User: The target is a plasmid stabilization system protein from Flavobacterium columnare, with this sequence: MKNFKLVIKSNAQLDLKENINWYNQQKKGLGKTFYAYVKKKAKQLQNYPYSAENRYLDIRTAVIEKFPYMLHYIVDYNNKTIIILAVLHTSKNPDTHYIK

The starting design is an 89-residue minibinder: MSKRKKEARKVAEELLEAWEELKEEGVESIQEAVEYMDEVEEELREKYPSVKPSTIEYGVDLYIIAYILGDESQLDALLEEMEEFEEEQ

What does the binding site look like?

Advisor: It spans two helical stretches of the target, Q13 to N24 and G31 to K39, along with loop residue K28 and a strand carrying L6, V7 and I8. Lysines flank its hydrophobic residues. All structures and binding outcomes here are computational predictions, and none has been measured. Each variant makes replacements in the template, meaning the best binder so far.

User: What does Y58S/L69A do in the binder's third helix?

Advisor: Predicted affinity falls sharply. In the starting design, binder Y58 rests against target K32, and binder L69 against target I20. The variant cannot be placed reliably on the target. Shrinking both side chains probably removes useful packing, though their effects cannot be separated.

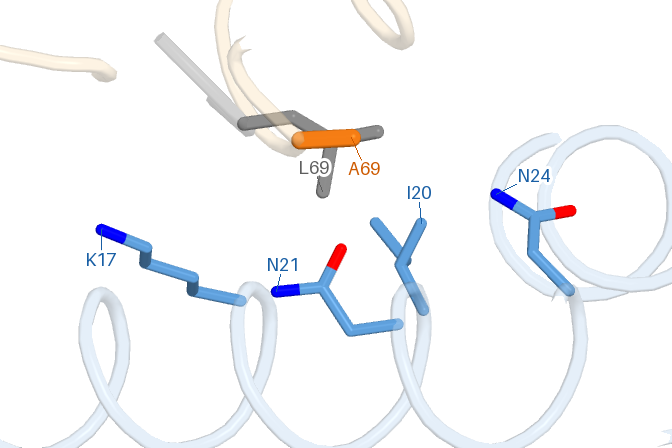
L69A near target K17, I20, N21 and N24, with the old side chain gray, the new one orange and target residues blue. Throughout, dashed lines are the polar contacts of just the one model drawn; the text follows the consensus of the predictions, so the two can differ.

User: What about D61N, on the same helix?

Advisor: It is predicted to be highly damaging. Binder D61 touches target Y35 and forms a salt bridge with target K39, whereas the variant has no dependable binding arrangement. Asparagine is similar in size but uncharged, which suggests that the negative charge matters.

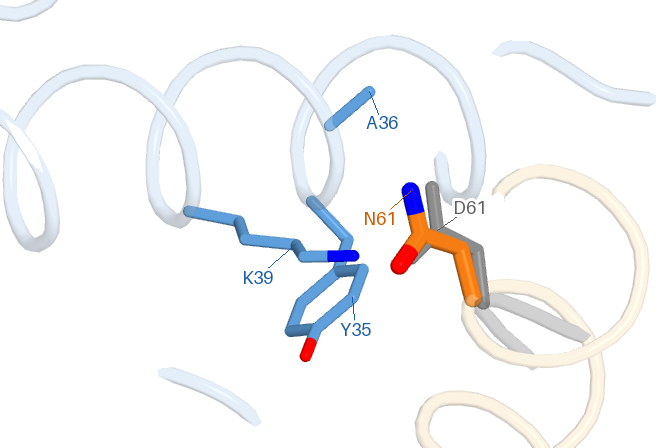
D61N laid onto the template's pose, beside target Y35, A36 and K39.

User: And I68D, further along?

Advisor: This variant is far less likely to bind, by the model. Binder I68 nestles among target K17, I20 and Y35, and with aspartate no convincing complex emerges. Burying a charge against that largely nonpolar patch is probably costly, even with a lysine nearby.

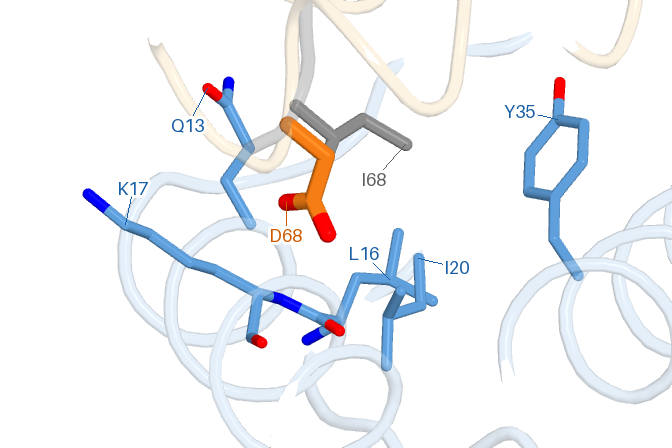
I68D overlaid on the template's pose, among target L16, K17, I20 and Y35.

User: How does L62M fare in helix 3?

Advisor: The predicted effect is positive, and this variant becomes the template. Both leucine and methionine lie against target K32, so the contacts do not explain the gain. The flexible, unbranched methionine may fit the lysine's hydrocarbon stem better.

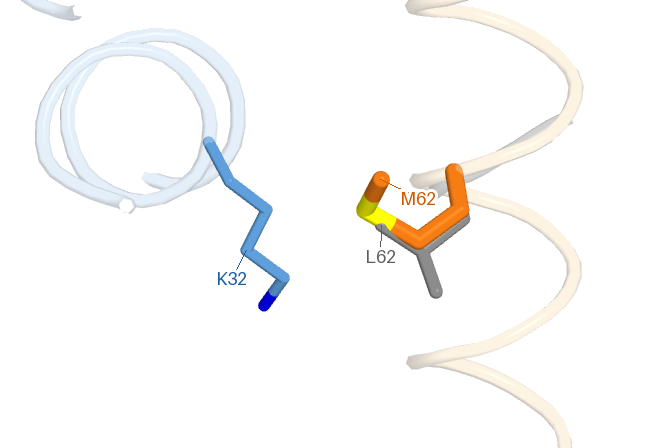
L62M beside target K32.

User: What happens with S29A/Q31F, in a loop and helix 2?

Advisor: Predicted affinity falls, so the template stays. Binder S29 grazes target Q13, while alanine makes no lasting contact. Binder Q31 touches target V7 and hydrogen-bonds to the backbone of target L6, while phenylalanine only brushes target L6 and I8. A salt bridge from binder D38 to target K2 also goes. Losing the bond to the strand may contribute, but neither replacement is tested alone.

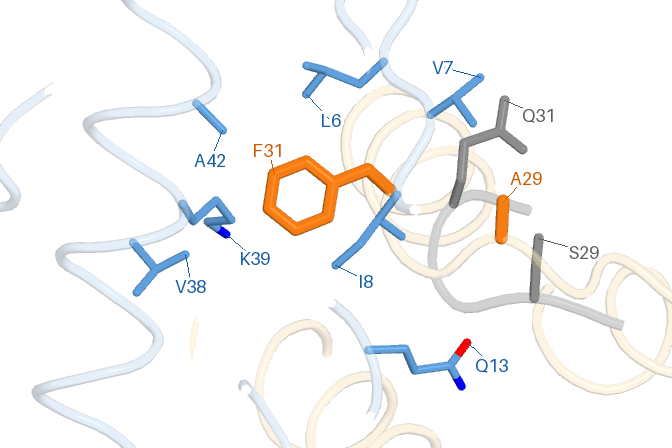
S29A/Q31F near target L6, V7, I8 and Q13.

User: And Q31N by itself?

Advisor: It is predicted to be beneficial and joins L62M in the template. The shorter amide lies against target V7 and I8, and its hydrogen bond moves from the backbone of target L6 to that of I8. The backbone of binder I30 also gains a hydrogen bond to target Q13. This seemingly closer fit may outweigh the loss of the bridge between binder D38 and target K2.

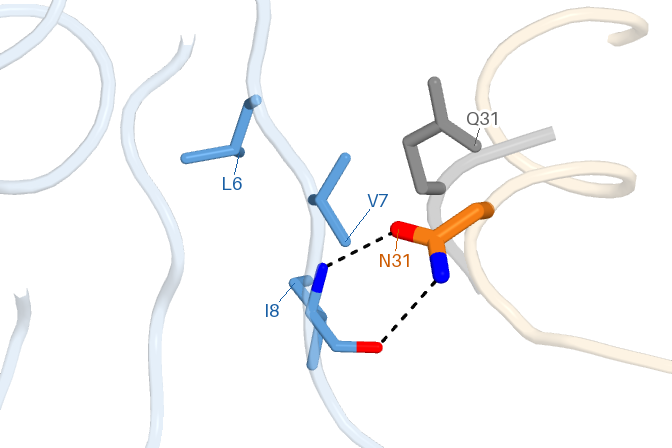
Q31N alongside target L6, V7 and I8.

User: Back in helix 3, what does Y58L/D61A do?

Advisor: The predicted effect is strongly negative. Leucine still meets target K32 and alanine still meets target Y35, but the bridges from binder D61 to target K32 and K39 vanish. Binder I30 and E57 lose contacts too, and binder R45 approaches the like-charged target K43. New bridges from binder D38 and E81 apparently cannot compensate. The result agrees with D61N, although Y58L may share the blame.

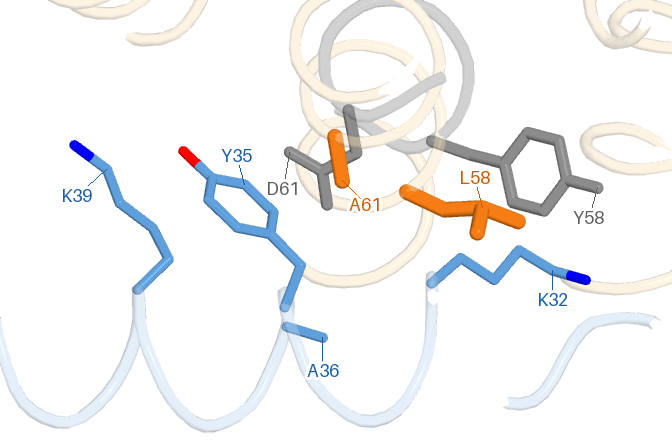
Y58L/D61A with target K32, Y35, A36 and K39.

User: What about the neighboring E57Y?

Advisor: Predicted affinity drops steeply. Binder E57 pairs with target K39, whereas tyrosine finds no stable partner, and the hydrogen bond from binder I30 to target Q13 disappears. Lost negative charge, added bulk or both could be responsible.

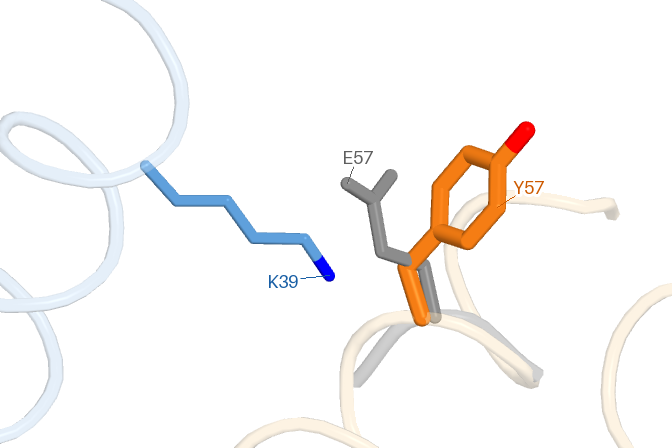
E57Y near target K39.

User: How does A77D do, in helix 4?

Advisor: It is predicted to be neutral, and the template is unchanged. Alanine has no persistent contact, while aspartate forms a salt bridge with target K28. Such a pairing may gain little over leaving both charges in water.

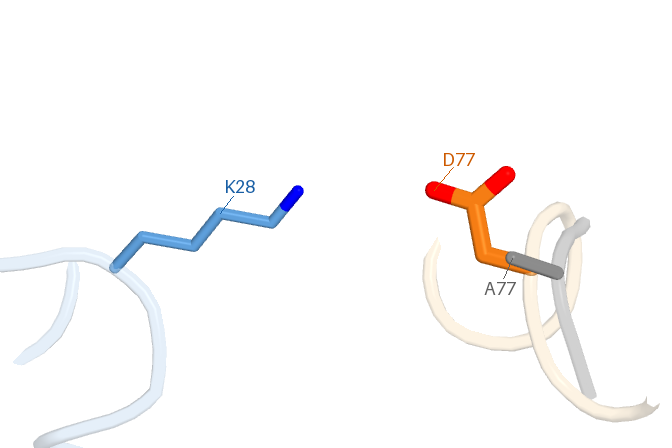
A77D beside target K28.

User: And I65V/A77D, which adds a replacement in helix 3?

Advisor: Predicted affinity rises, and both replacements enter the template. Binder V65 keeps isoleucine's contacts with target K32 and Y35 and adds target I20, while binder D77 again pairs with target K28. Since A77D alone changes little, valine seems to make the difference, by itself or in combination. Its smaller size may let the helix settle closer.

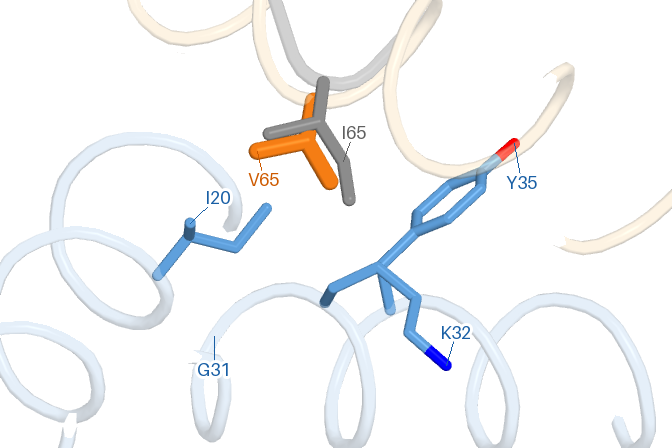
I65V among target I20, G31, K32 and Y35.

User: What does I64Y do, one position earlier?

Advisor: It is predicted to be severely deleterious. Tyrosine touches target Y35 as isoleucine does, but binder E57 loses its bridge to target K39, and binder V65 parts from target I20. The large ring may wedge the helices apart.

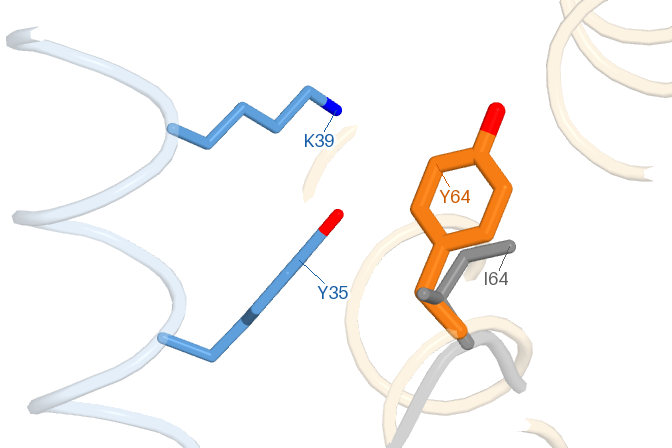
I64Y next to target Y35 and K39.

User: What about E57N/L69F, both in helix 3?

Advisor: By the model, binding becomes much less likely. In the template, binder E57 pairs with target K39, and binder L69 leans on target K17 and I20. The variant has no trustworthy placement, so it is unclear whether the missing charge or the larger ring matters more.

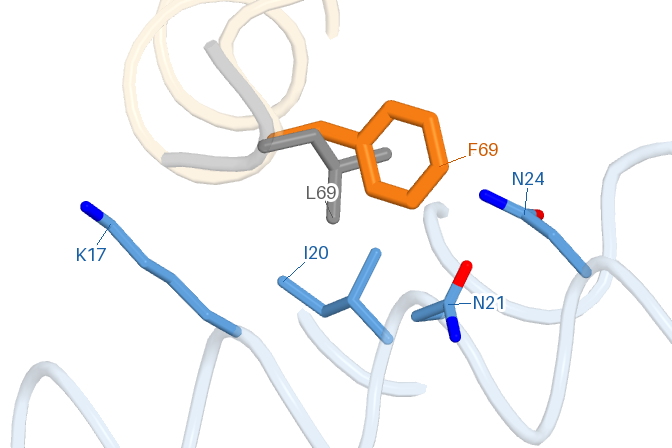
L69F near target K17, I20, N21 and N24.

User: And V34L, in helix 2?

Advisor: It is predicted to be tolerated, with no real gain, and is not carried forward. Valine skims target Y35, and leucine skims both target I8 and Y35. These contacts are probably too light to matter.

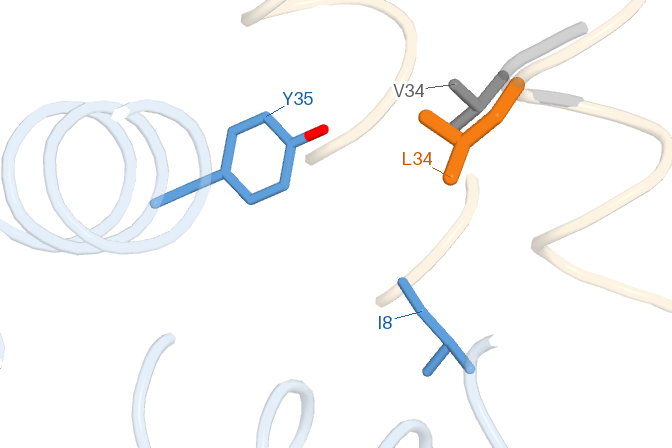
V34L with target I8 and Y35.

User: How does Y67F fare in helix 3?

Advisor: The predicted effect is negative. Binder Y67 only grazes target Q13, and phenylalanine loses that touch. Binder I30 also loses its packing with target I8 and its hydrogen bond to target Q13. The tyrosine hydroxyl may therefore help position this part of the interface.

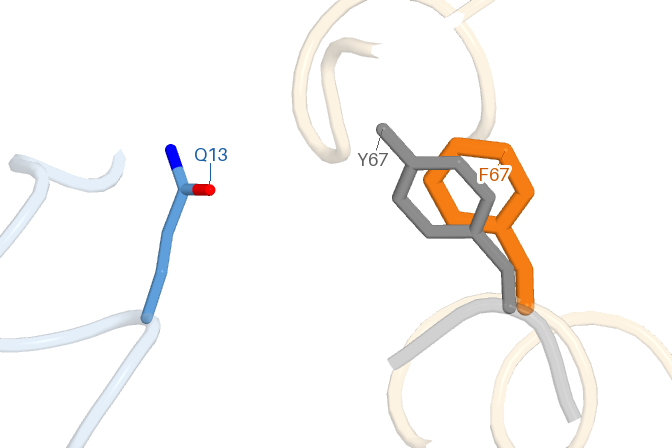
Y67F near target Q13.

User: What happens with L69D?

Advisor: Predicted affinity declines. Leucine lies against target K17 and I20, while aspartate keeps the latter contact and hydrogen-bonds to target N21 and N24. The backbone of binder I68 gains a bond to target K17, but binder I30 leaves target I8, and binder D77 leaves target K28. The new polar contacts apparently fail to repay what is lost.

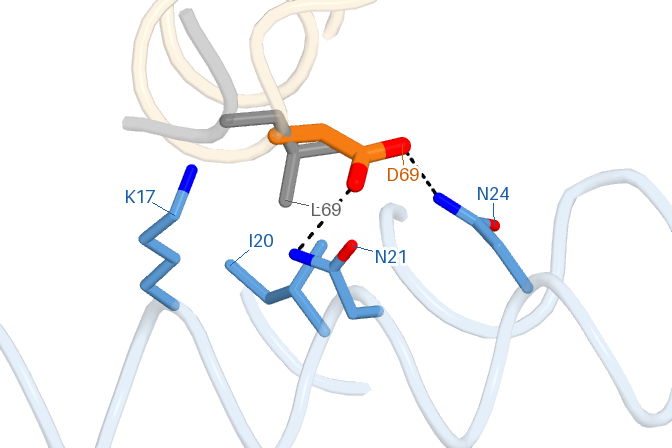
L69D among target K17, I20, N21 and N24.

User: What if two helix 3 neighbors trade side chains, as in I64V/V65I?

Advisor: The swap is predicted to be damaging. Binder position 64 still touches target Y35, position 65 still touches target I20, K32 and Y35, and binder D61 even gains a bridge to target K32. The contacts leave the decline unexplained, though it fits a preference for valine at binder position 65.

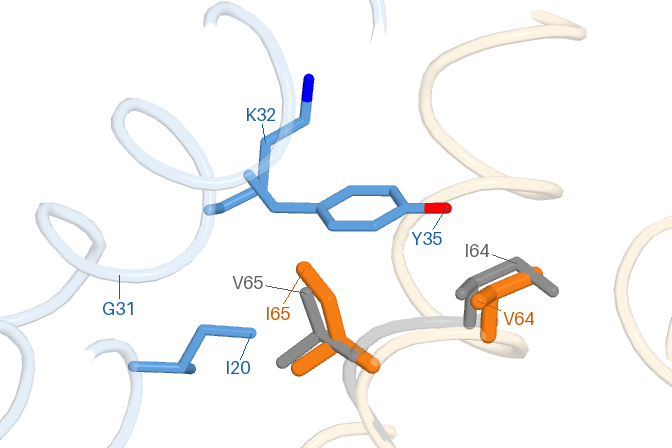
I64V/V65I with target I20, G31, K32 and Y35.

User: And E57D?

Advisor: Predicted affinity is about the same, so the template keeps glutamate. The shorter aspartate no longer holds onto target K39, which suggests that this salt bridge is dispensable. Set beside E57Y and E57N/L69F, the result hints that negative charge near the target's lysines matters more than a direct pairing.

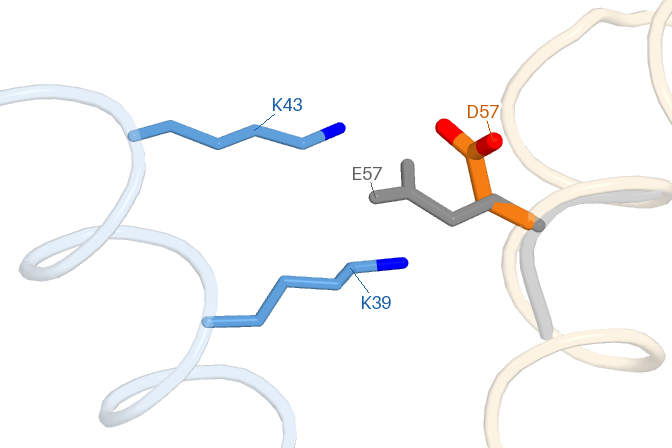
E57D near target K39 and K43.

User: What does I30P/N31E do in helix 2?

Advisor: This variant is less likely to bind, by the model. Proline still touches target Q13 but lacks isoleucine's backbone hydrogen bond to it and the contact with target I8. Glutamate keeps the contact with target V7 and the bond to the I8 backbone, but no longer packs against that residue. A looser fit along the strand may outweigh a new bridge from binder D38 to target K43, and either replacement could be responsible.

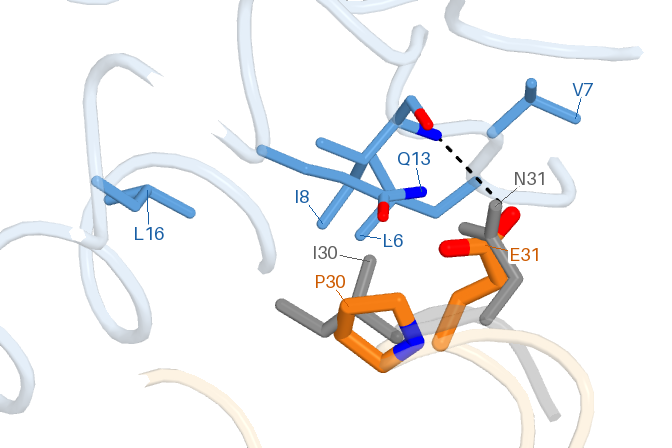
I30P/N31E beside target V7, I8, Q13 and L16.

User: And N31H/Y58G, across helices 2 and 3?

Advisor: The pair is predicted to be strongly deleterious. Histidine preserves asparagine's strand contacts and adds target L6, and binder D38 gains bridges to target K2 and K43. Glycine, however, hardly reaches target K32, where tyrosine rests, and binder V65 loses target I20. Glycine is the likelier culprit because it removes packing and tends to destabilize helices, but it is not tested alone.

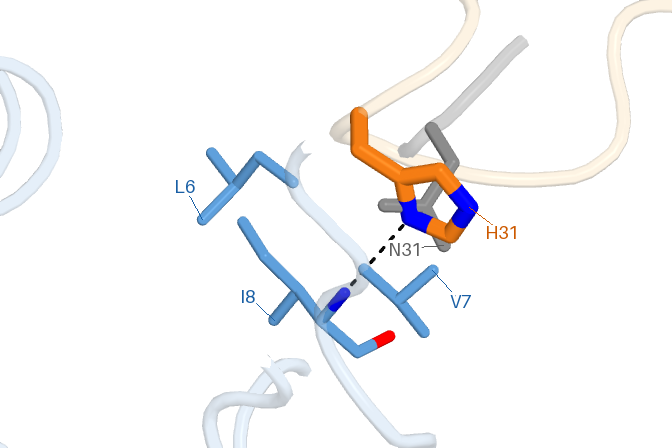
N31H alongside target L6, V7 and I8.

User: Which design is best overall?

Advisor: The template carrying Q31N/L62M/I65V/A77D is far more likely to bind than the start, by the model, and its interface is predicted with confidence. Its sequence is: MSKRKKEARKVAEELLEAWEELKEEGVESINEAVEYMDEVEEELREKYPSVKPSTIEYGVDMYIVAYILGDESQLDDLLEEMEEFEEEQ

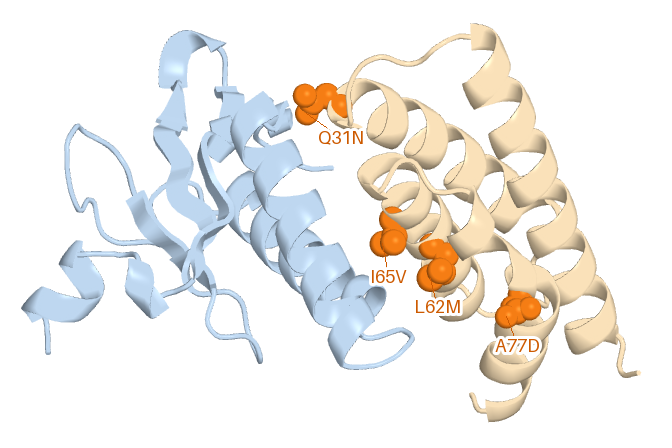
The final complex, with the target pale blue, the binder pale orange and the Q31N/L62M/I65V/A77D side chains as orange spheres.

User: What does this target want from a binder?

Advisor: The predictions favor a helix with a closely fitting nonpolar face. Binder I64, V65, I68 and L69 cover the patch around target I20 and Y35, while binder Y58 and M62 lie against target K32. They also favor acids near target K39, with aspartate at binder position 61 and either acid at 57. Binder D77 reaches target K28 but shows no benefit alone.

On helix 2, the predictions favor binder I30 against target I8 and Q13, perhaps supported by binder Y67 from helix 3, and a short amide at binder position 31 to hydrogen-bond with the target's strand.

They argue against removing the charge at binder positions 57 or 61, placing aspartate at 68 or 69, putting a bulky ring at 64, or dropping the hydroxyl at 67. Shrinking binder Y58 also looks unfavorable, although that evidence comes only from paired replacements.